# Shaping a nanobody against a pectinesterase inhibitor

The target, a pectinesterase inhibitor from Corchorus olitorius: MVCTQRYDNALYALNMTAIPAFDEKNYYEAYHAVSIAGHCATTCNDVCNEGGLTMFQQHNNEIYAFTSVVQSLLIKLVPADQL

The starting nanobody: EVQLQESGGGLVQAGGSLRLSCAASGRTSSILVVGWFRQAPGKEREFVAEIFWNVPITYYADSVKGRFTISRDNAKNTVYLQMNSLKPEDTAVYYCAAVPPGPGGYRYWGQGTQVTVSS

Backbone model:
């Protein structure tokens, strides 16, 4: 199931990329990595909905909402010339 | 503003190969993901493959896994789709598309390139 692999990559992007980048004050890289997680959650919804499997839809929506909030906070820290 | 230009489409016999290219220009620093989609006549557009711009993550539709390979050349701002073992069912207009960072998904689209696989 493609959706499971996307979840794994979303978690990797958050835990192994976004958090270390934030700790190093590399806010563009943190913003970019959080965007990866949001994308994975969005595309996971598309696959599950097409197959009639809606059990992951709430989790995907929660991940997308979380990443959207984090992105809105991080963008304030990203230098304007990197955006 | 990202502009995408596909190339490499054409006519090929079943079992043959083609390589599609997607050249990106404009604010390419705003690219998170590049993907390939295809649309056959009378069908909905479907996902084929995607590659993340700065990390080694790729995804493939089950129908092309093992036959198609997506890759990138960041020096040329270009993404490639190597299509091997082509089947008549792969006949479609192939579109390149890009996702910028932030919410919203695939926002930029190329014009499409025709791939025709004859039996």
């Amino acid at each position: 199931m493609v959706c499971t692999q996307r979840y794994d990559n979303a978690l990797y992007a958050l835990n192994m990329t976004a958090i270390p980048a934030f700790d190093e004050k590399n806010y563009y890289e943190a913003y970019h990595a959080v965007s990866i997680a949001g994308h994975c959650a969005t595309t996971c919804n598309d696959v599950c909905n097409e197959g009639g499997l809606t059990m992951f839809q709430q989790h995907n929506n929660e991940i997308y909402a979380f990443t959207s909030v984090v992105q809105s906070l991080l963008i304030k820290l990203v230098p304007a010339d990197q955006l | 503003e990202v502009q995408l230009q596909e190339s490499g489409g054409g006519l090929v016999q079943a079992g043959g190969s083609l390589r599609l290219s997607c050249a990106a220009s404009g604010r390419t620093s705003s690219i998170l993901v590049v993907g390939w989609f295809r649309q056959a006549p009378g069908k909905e557009r479907e996902f084929v493959a995607e590659i993340f711009w700065n990390v080694p993550i790729t995804y493939y539709a089950d129908s092309v896994k093992g036959r198609f390979t997506i890759s990138r050349d960041n020096a040329k701002n270009t993404v490639y789709l190597q299509m091997n073992s082509l089947k008549p069912e792969d006949t479609a207009v192939y579109y390149c598309a890009a996702v910028p960072p932030g919410p919203g998904g695939y926002r930029y689209w190329g014009q499409g390139t025709q791939v025709t696989v004859s039996s």

The site is mostly helical. It centres on the target's His32, Ser35, Ile36 and His39, with Gln5, Arg6 and Asn9 forming a polar patch and Tyr28 and Tyr31 offering aromatic surface. Numbering runs sequentially along each chain, without an antibody scheme.

Every structure and binding outcome here is computed, not measured. Each trial modifies the best design so far, called the baseline.

## 1. Asn54Leu

What does Asn54Leu do in the binder's CDR2 loop? The variant is expected to be a stronger binder and becomes the baseline. Asparagine only grazes the target's His32, whereas leucine rests against it. A nonpolar side chain probably covers that ring better than an amide does.

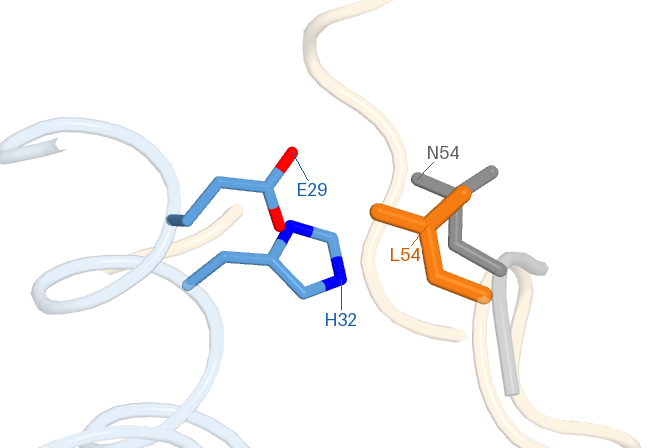
Asn54Leu, with the old side chain in gray, the new in orange, and target Glu29 and His32 in blue. Only one of the repeated predictions is pictured each time, with dashes for its possible hydrogen bonds; a bond that most other predictions lack is treated as absent in the text.

## 2. Arg27Gly + Phe52Val

How does Arg27Gly + Phe52Val fare? A far weaker binder is expected, so the baseline stays. In the baseline, Arg27 hydrogen-bonds to the backbone of target Leu83, and Phe52 lies against target Ile36 and His39. The variant cannot be placed reliably. Smaller side chains may forfeit those contacts, but neither change can be blamed alone.

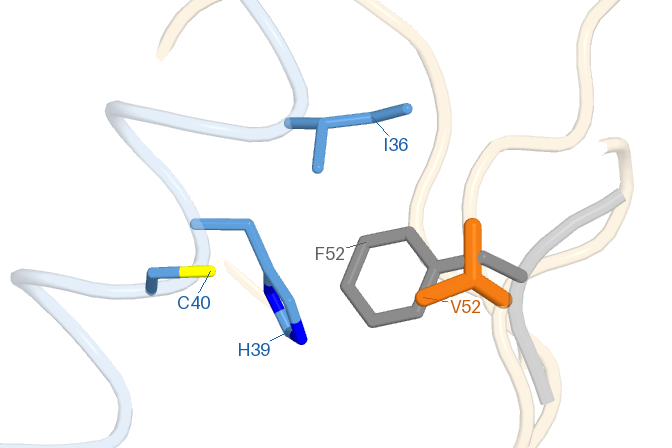
Phe52Val beside target Ile36, His39 and Cys40.

## 3. Ser29Phe + Ile31Asn + Pro103Trp

What follows from Ser29Phe + Ile31Asn + Pro103Trp? This is expected to be a much weaker binder and is dropped. Beforehand, the binder's Ser29 backbone hydrogen-bonds to target Tyr28, Ile31 brushes target His32, and Pro103 skims target Tyr64, Ser68 and Gln71. No dependable complex emerges afterwards, so crowding by the new rings is only a guess.

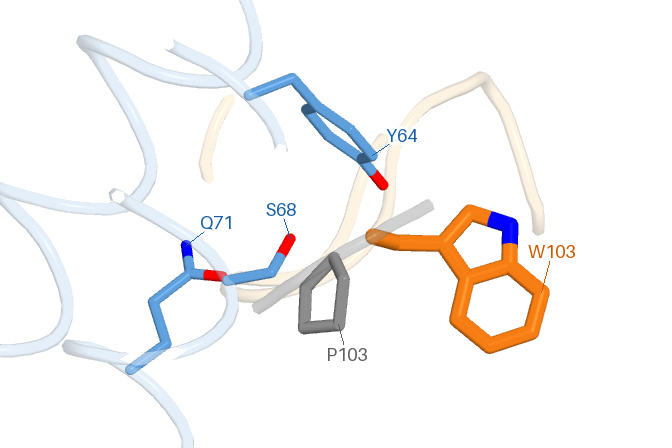
Pro103Trp near target Tyr64, Ser68 and Gln71.

## 4. Pro101Met + Pro103His

How does CDR3 respond to Pro101Met + Pro103His? Binding is expected to be about the same, and the baseline stands. Met101 keeps proline's contacts with target Tyr31 and His32 and adds Tyr28 and Ser35. His103 replaces a glancing contact with closer packing and hydrogen bonds to target Thr67 and Gln71. The binder's Gly104, however, loses its backbone bond to target Tyr64. Extra contacts need not improve a prediction.

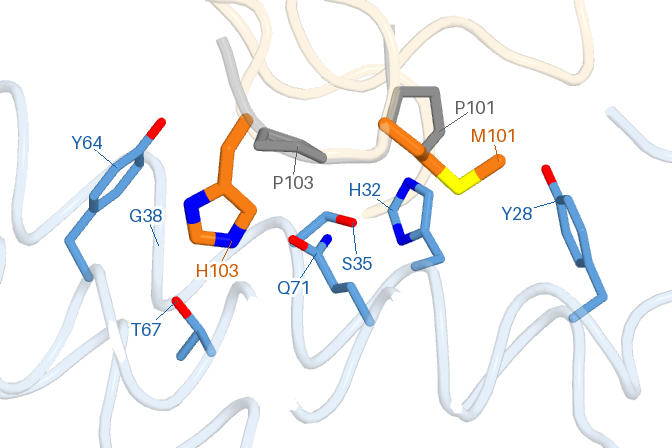
Pro101Met + Pro103His among target Tyr28, His32, Ser35, Tyr64, Thr67 and Gln71.

## 5. Arg27Ala + Val33His + Phe52Ile

Where does Arg27Ala + Val33His + Phe52Ile lead? It is expected to give a far weaker binder and is set aside. The baseline's Val33 and Phe52 both lean on target His39, while Arg27 reaches target Leu83. The variant's placement is uncertain, though disturbed packing around His39 is a plausible cause.

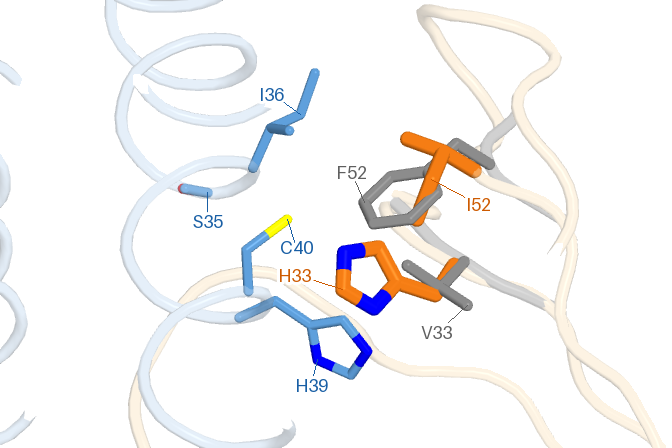
Val33His + Phe52Ile laid onto the baseline's pose, with target Ser35, Ile36, His39 and Cys40.

## 6. Ser29Asn + Val99Glu

What comes of Ser29Asn + Val99Glu? A stronger binder is expected, and both changes carry forward. Binder position 29 keeps its backbone bond to target Tyr28. Where Val99 hardly reaches target His39, Glu99 lies against it and forms a hydrogen bond. A carboxylate suits a histidine's ring NH, making this the likelier contributor, although it is not tested alone.

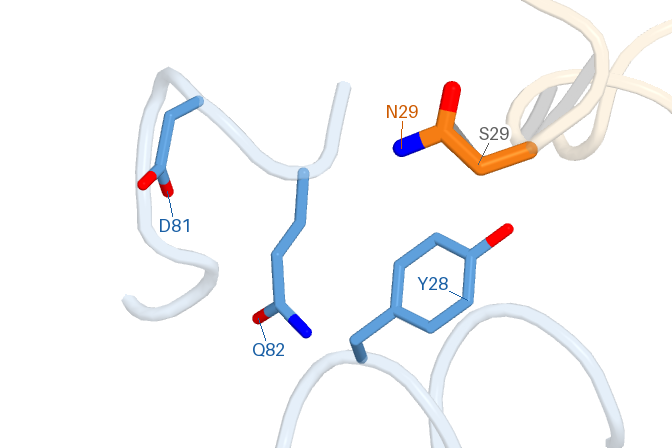
Ser29Asn beside target Tyr28, Asp81 and Gln82.

## 7. Ser30Val + Leu32Ile

What is the effect of Ser30Val + Leu32Ile in CDR1? The variant is expected to be a weaker binder and is not kept. Binder position 30 stays at the fringe, and Ile32 meets target His32, Ser35 and Ile36 as leucine does. Elsewhere, the binder's Val55 leaves target Ile36 and its Tyr59 leaves target Cys40, suggesting a shift in fit.

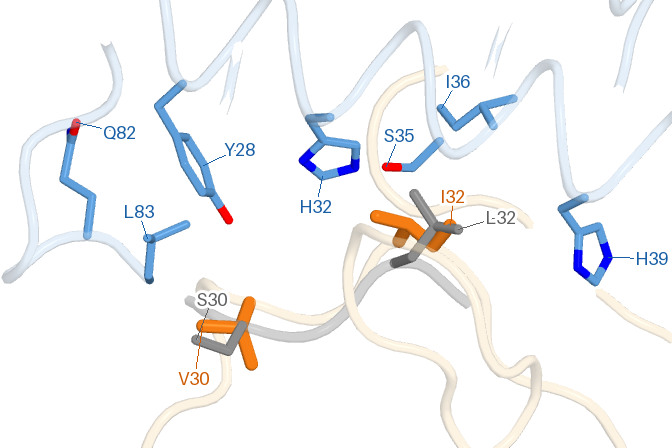
Ser30Val + Leu32Ile with target Tyr28, His32, Ser35, Ile36 and Gln82.

## 8. Tyr59Glu + Pro101Met

How does Tyr59Glu + Pro101Met compare? It is expected to be a stronger binder and takes over as the baseline. Glu59 gives up tyrosine's contact with target Cys40, keeps the hydrogen bond to Asn9 and adds one to Gln5. An acid plausibly suits these amides and nearby target Arg6, although the binder's Glu50 loses its salt bridge to that arginine. Met101 extends to target Tyr28 and may share the credit.

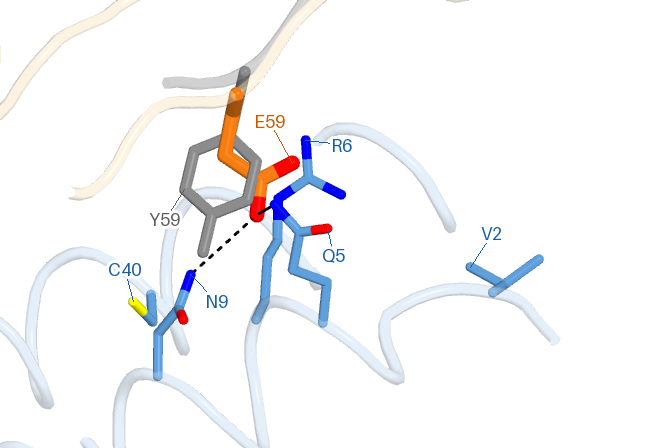
Tyr59Glu facing target Gln5, Arg6, Asn9 and Cys40.

## 9. Val33Gln + Glu59Tyr

What happens with Val33Gln + Glu59Tyr? Expected binding is much weaker, so the baseline holds. Gln33 swaps valine's packing against target His39 for a hydrogen bond, while the binder's Glu50 loses its own bond to that histidine, perhaps through competition. Tyr59 lacks glutamate's bond to target Gln5. The salt bridge to target Arg6 returns without rescuing the design.

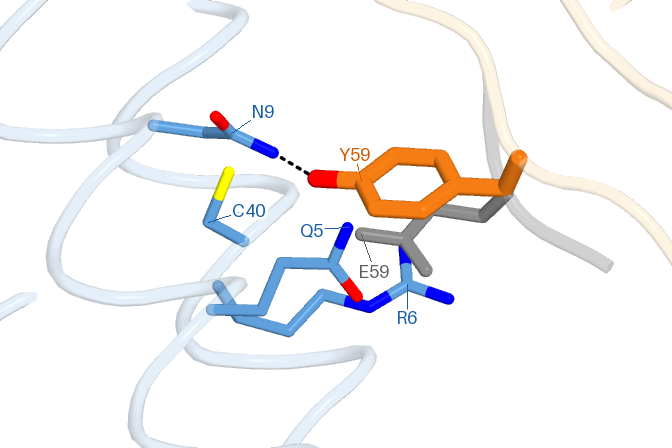
Glu59Tyr beside target Gln5, Arg6, Asn9 and Cys40.

## 10. Leu54Ile + Tyr106Val + Arg107Ser

What does Leu54Ile + Tyr106Val + Arg107Ser bring? A comparable binder is expected, and the baseline remains. Ile54 retains leucine's contacts with target Tyr28 and His32 and adds Glu29. Val106 loses tyrosine's contact with target His39, and binder position 107 has no lasting contact either way. Gains and losses may cancel.

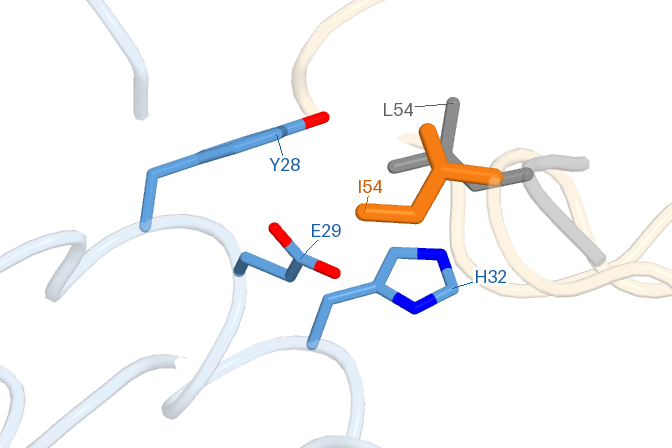
Leu54Ile against target Tyr28, Glu29 and His32.

## 11. Asn29Ser + Gly102Pro

How does Asn29Ser + Gly102Pro turn out? The pair is expected to make a stronger binder and is adopted. The restored Ser29 settles against target Tyr28 and bonds to the backbone of target Gln82 instead of Asp81. Pro102 loses glycine's backbone bond to target Ser35, but the binder's Leu54 gains one to target His32. Proline may stiffen CDR3 usefully, though the two effects cannot be separated.

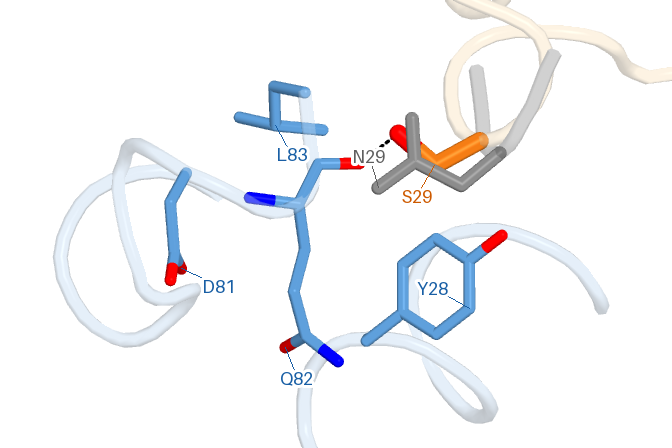
Asn29Ser with target Tyr28, Asp81, Gln82 and Leu83.

## 12. Arg27Ile + Thr58Leu + Pro102Tyr

What results from Arg27Ile + Thr58Leu + Pro102Tyr? The design is expected to be a far weaker binder and is discarded. Ile27 cannot reproduce arginine's hydrogen bond to target Leu83, Leu58 loses a faint contact with target Asn9, and Tyr102 merely brushes target Tyr31. The binder's Leu32 and Leu54 also lose backbone bonds to target His32, so the disturbance may reach the centre of the site.

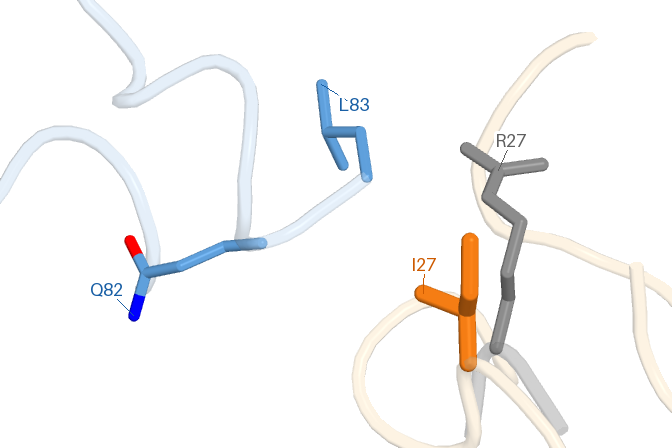
Arg27Ile near target Gln82 and Leu83.

## 13. Leu32Ile + Glu59Tyr + Pro102Gly

What about Leu32Ile + Glu59Tyr + Pro102Gly? A much weaker binder is expected, leaving the baseline in place. Ile32 keeps leucine's packing partners but loses the backbone bond to target His32. Tyr59 leans on target Arg6 in place of Gln5, and Gly102 recovers its bond to target Ser35. Both Ile32 and Tyr59 feature in earlier setbacks, which casts suspicion on them without isolating either.

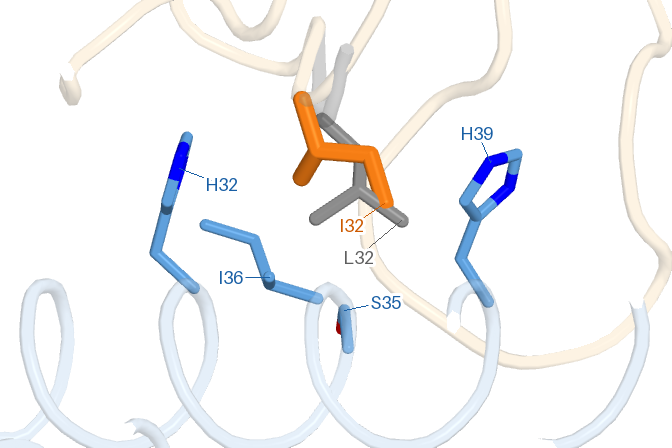
Leu32Ile among target His32, Ser35, Ile36 and His39.

## 14. Pro56Asp + Gly104Glu + Arg107Lys

How does the design respond to Pro56Asp + Gly104Glu + Arg107Lys? It is expected to be a stronger binder, and all three changes join the baseline. Binder positions 56 and 107 make no persistent target contact before or after, and position 104 still only skims target Tyr64. The contacts do not explain this gain.

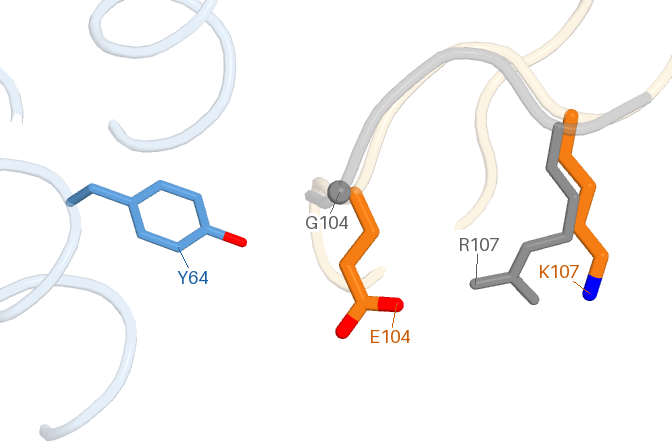
Gly104Glu + Arg107Lys, shown with target Tyr64.

## 15. Ser29Arg + Phe52Leu

What does Ser29Arg + Phe52Leu yield? Binding is expected to be far weaker, and neither change is kept. Arg29 preserves serine's contacts with target Tyr28 and Gln82. Leu52 still meets target Ile36 but loses phenylalanine's contact with His39, and the binder's Leu32 loses its backbone bond to target His32. The missing aromatic ring seems the likelier cause.

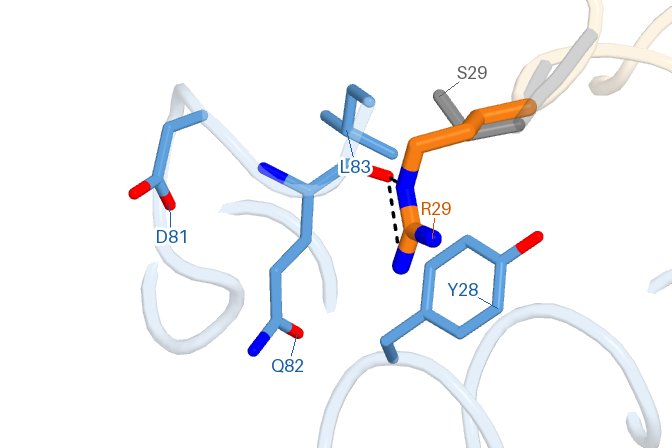
Ser29Arg beside target Tyr28, Asp81, Gln82 and Leu83.

## 16. Glu50Arg + Phe52Leu + Glu99Asp

How does Glu50Arg + Phe52Leu + Glu99Asp perform? It is expected to be a much weaker binder, so the baseline stays. All three original residues engage target His39, the glutamates through hydrogen bonds and phenylalanine through packing. The variant has no trustworthy placement, but reversing a charge, removing a ring and shortening an acid could well dismantle that cluster.

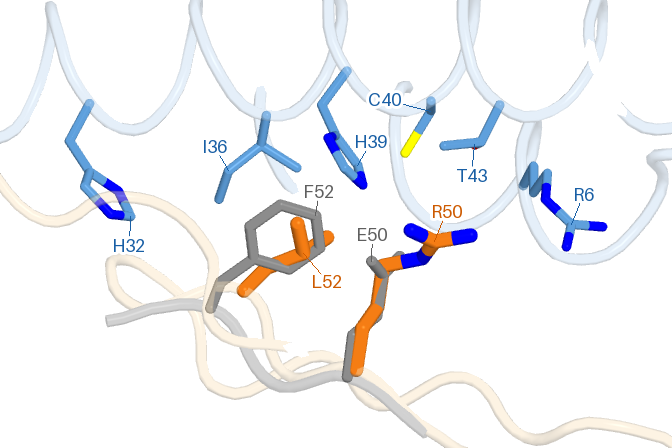
Glu50Arg + Phe52Leu laid onto the baseline's pose, with target Arg6, Ile36, His39 and Cys40.

## What this target wants

The best design comes from trial 14 and is expected to be a far stronger binder than the start, with a confidently predicted interface. It carries Asn54Leu + Pro56Asp + Tyr59Glu + Val99Glu + Pro101Met + Gly102Pro + Gly104Glu + Arg107Lys.

Its sequence: EVQLQESGGGLVQAGGSLRLSCAASGRTSSILVVGWFRQAPGKEREFVAEIFWLVDITEYADSVKGRFTISRDNAKNTVYLQMNSLKPEDTAVYYCAAEPMPPEGYKYWGQGTQVTVSS

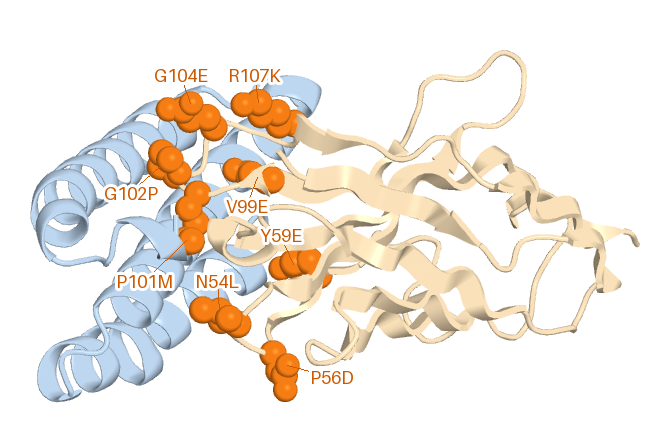
The final complex, with the target in pale blue, the binder in pale orange, and side chains that differ from the start as orange spheres.

The predictions favor nonpolar cover for the target's helical face from Tyr28 to Ile36, supplied by the binder's Leu32, Leu54, Val55 and Met101. Around target His39, they favor an aromatic ring at binder position 52 and glutamates at 50 and 99, with Pro103 and Tyr106 alongside. At the edges, they favor the binder's acidic Glu59 facing target Gln5 and Asn9, and its small, polar Ser29 by target Tyr28 and Gln82.

In the binder, they disfavor designs that shrink Phe52, replace Arg27, put isoleucine at 32, put a larger polar residue at 33 or restore tyrosine at 59. Only Asn54Leu is tested alone, so the other preferences remain inferences from combined changes and modelled contacts.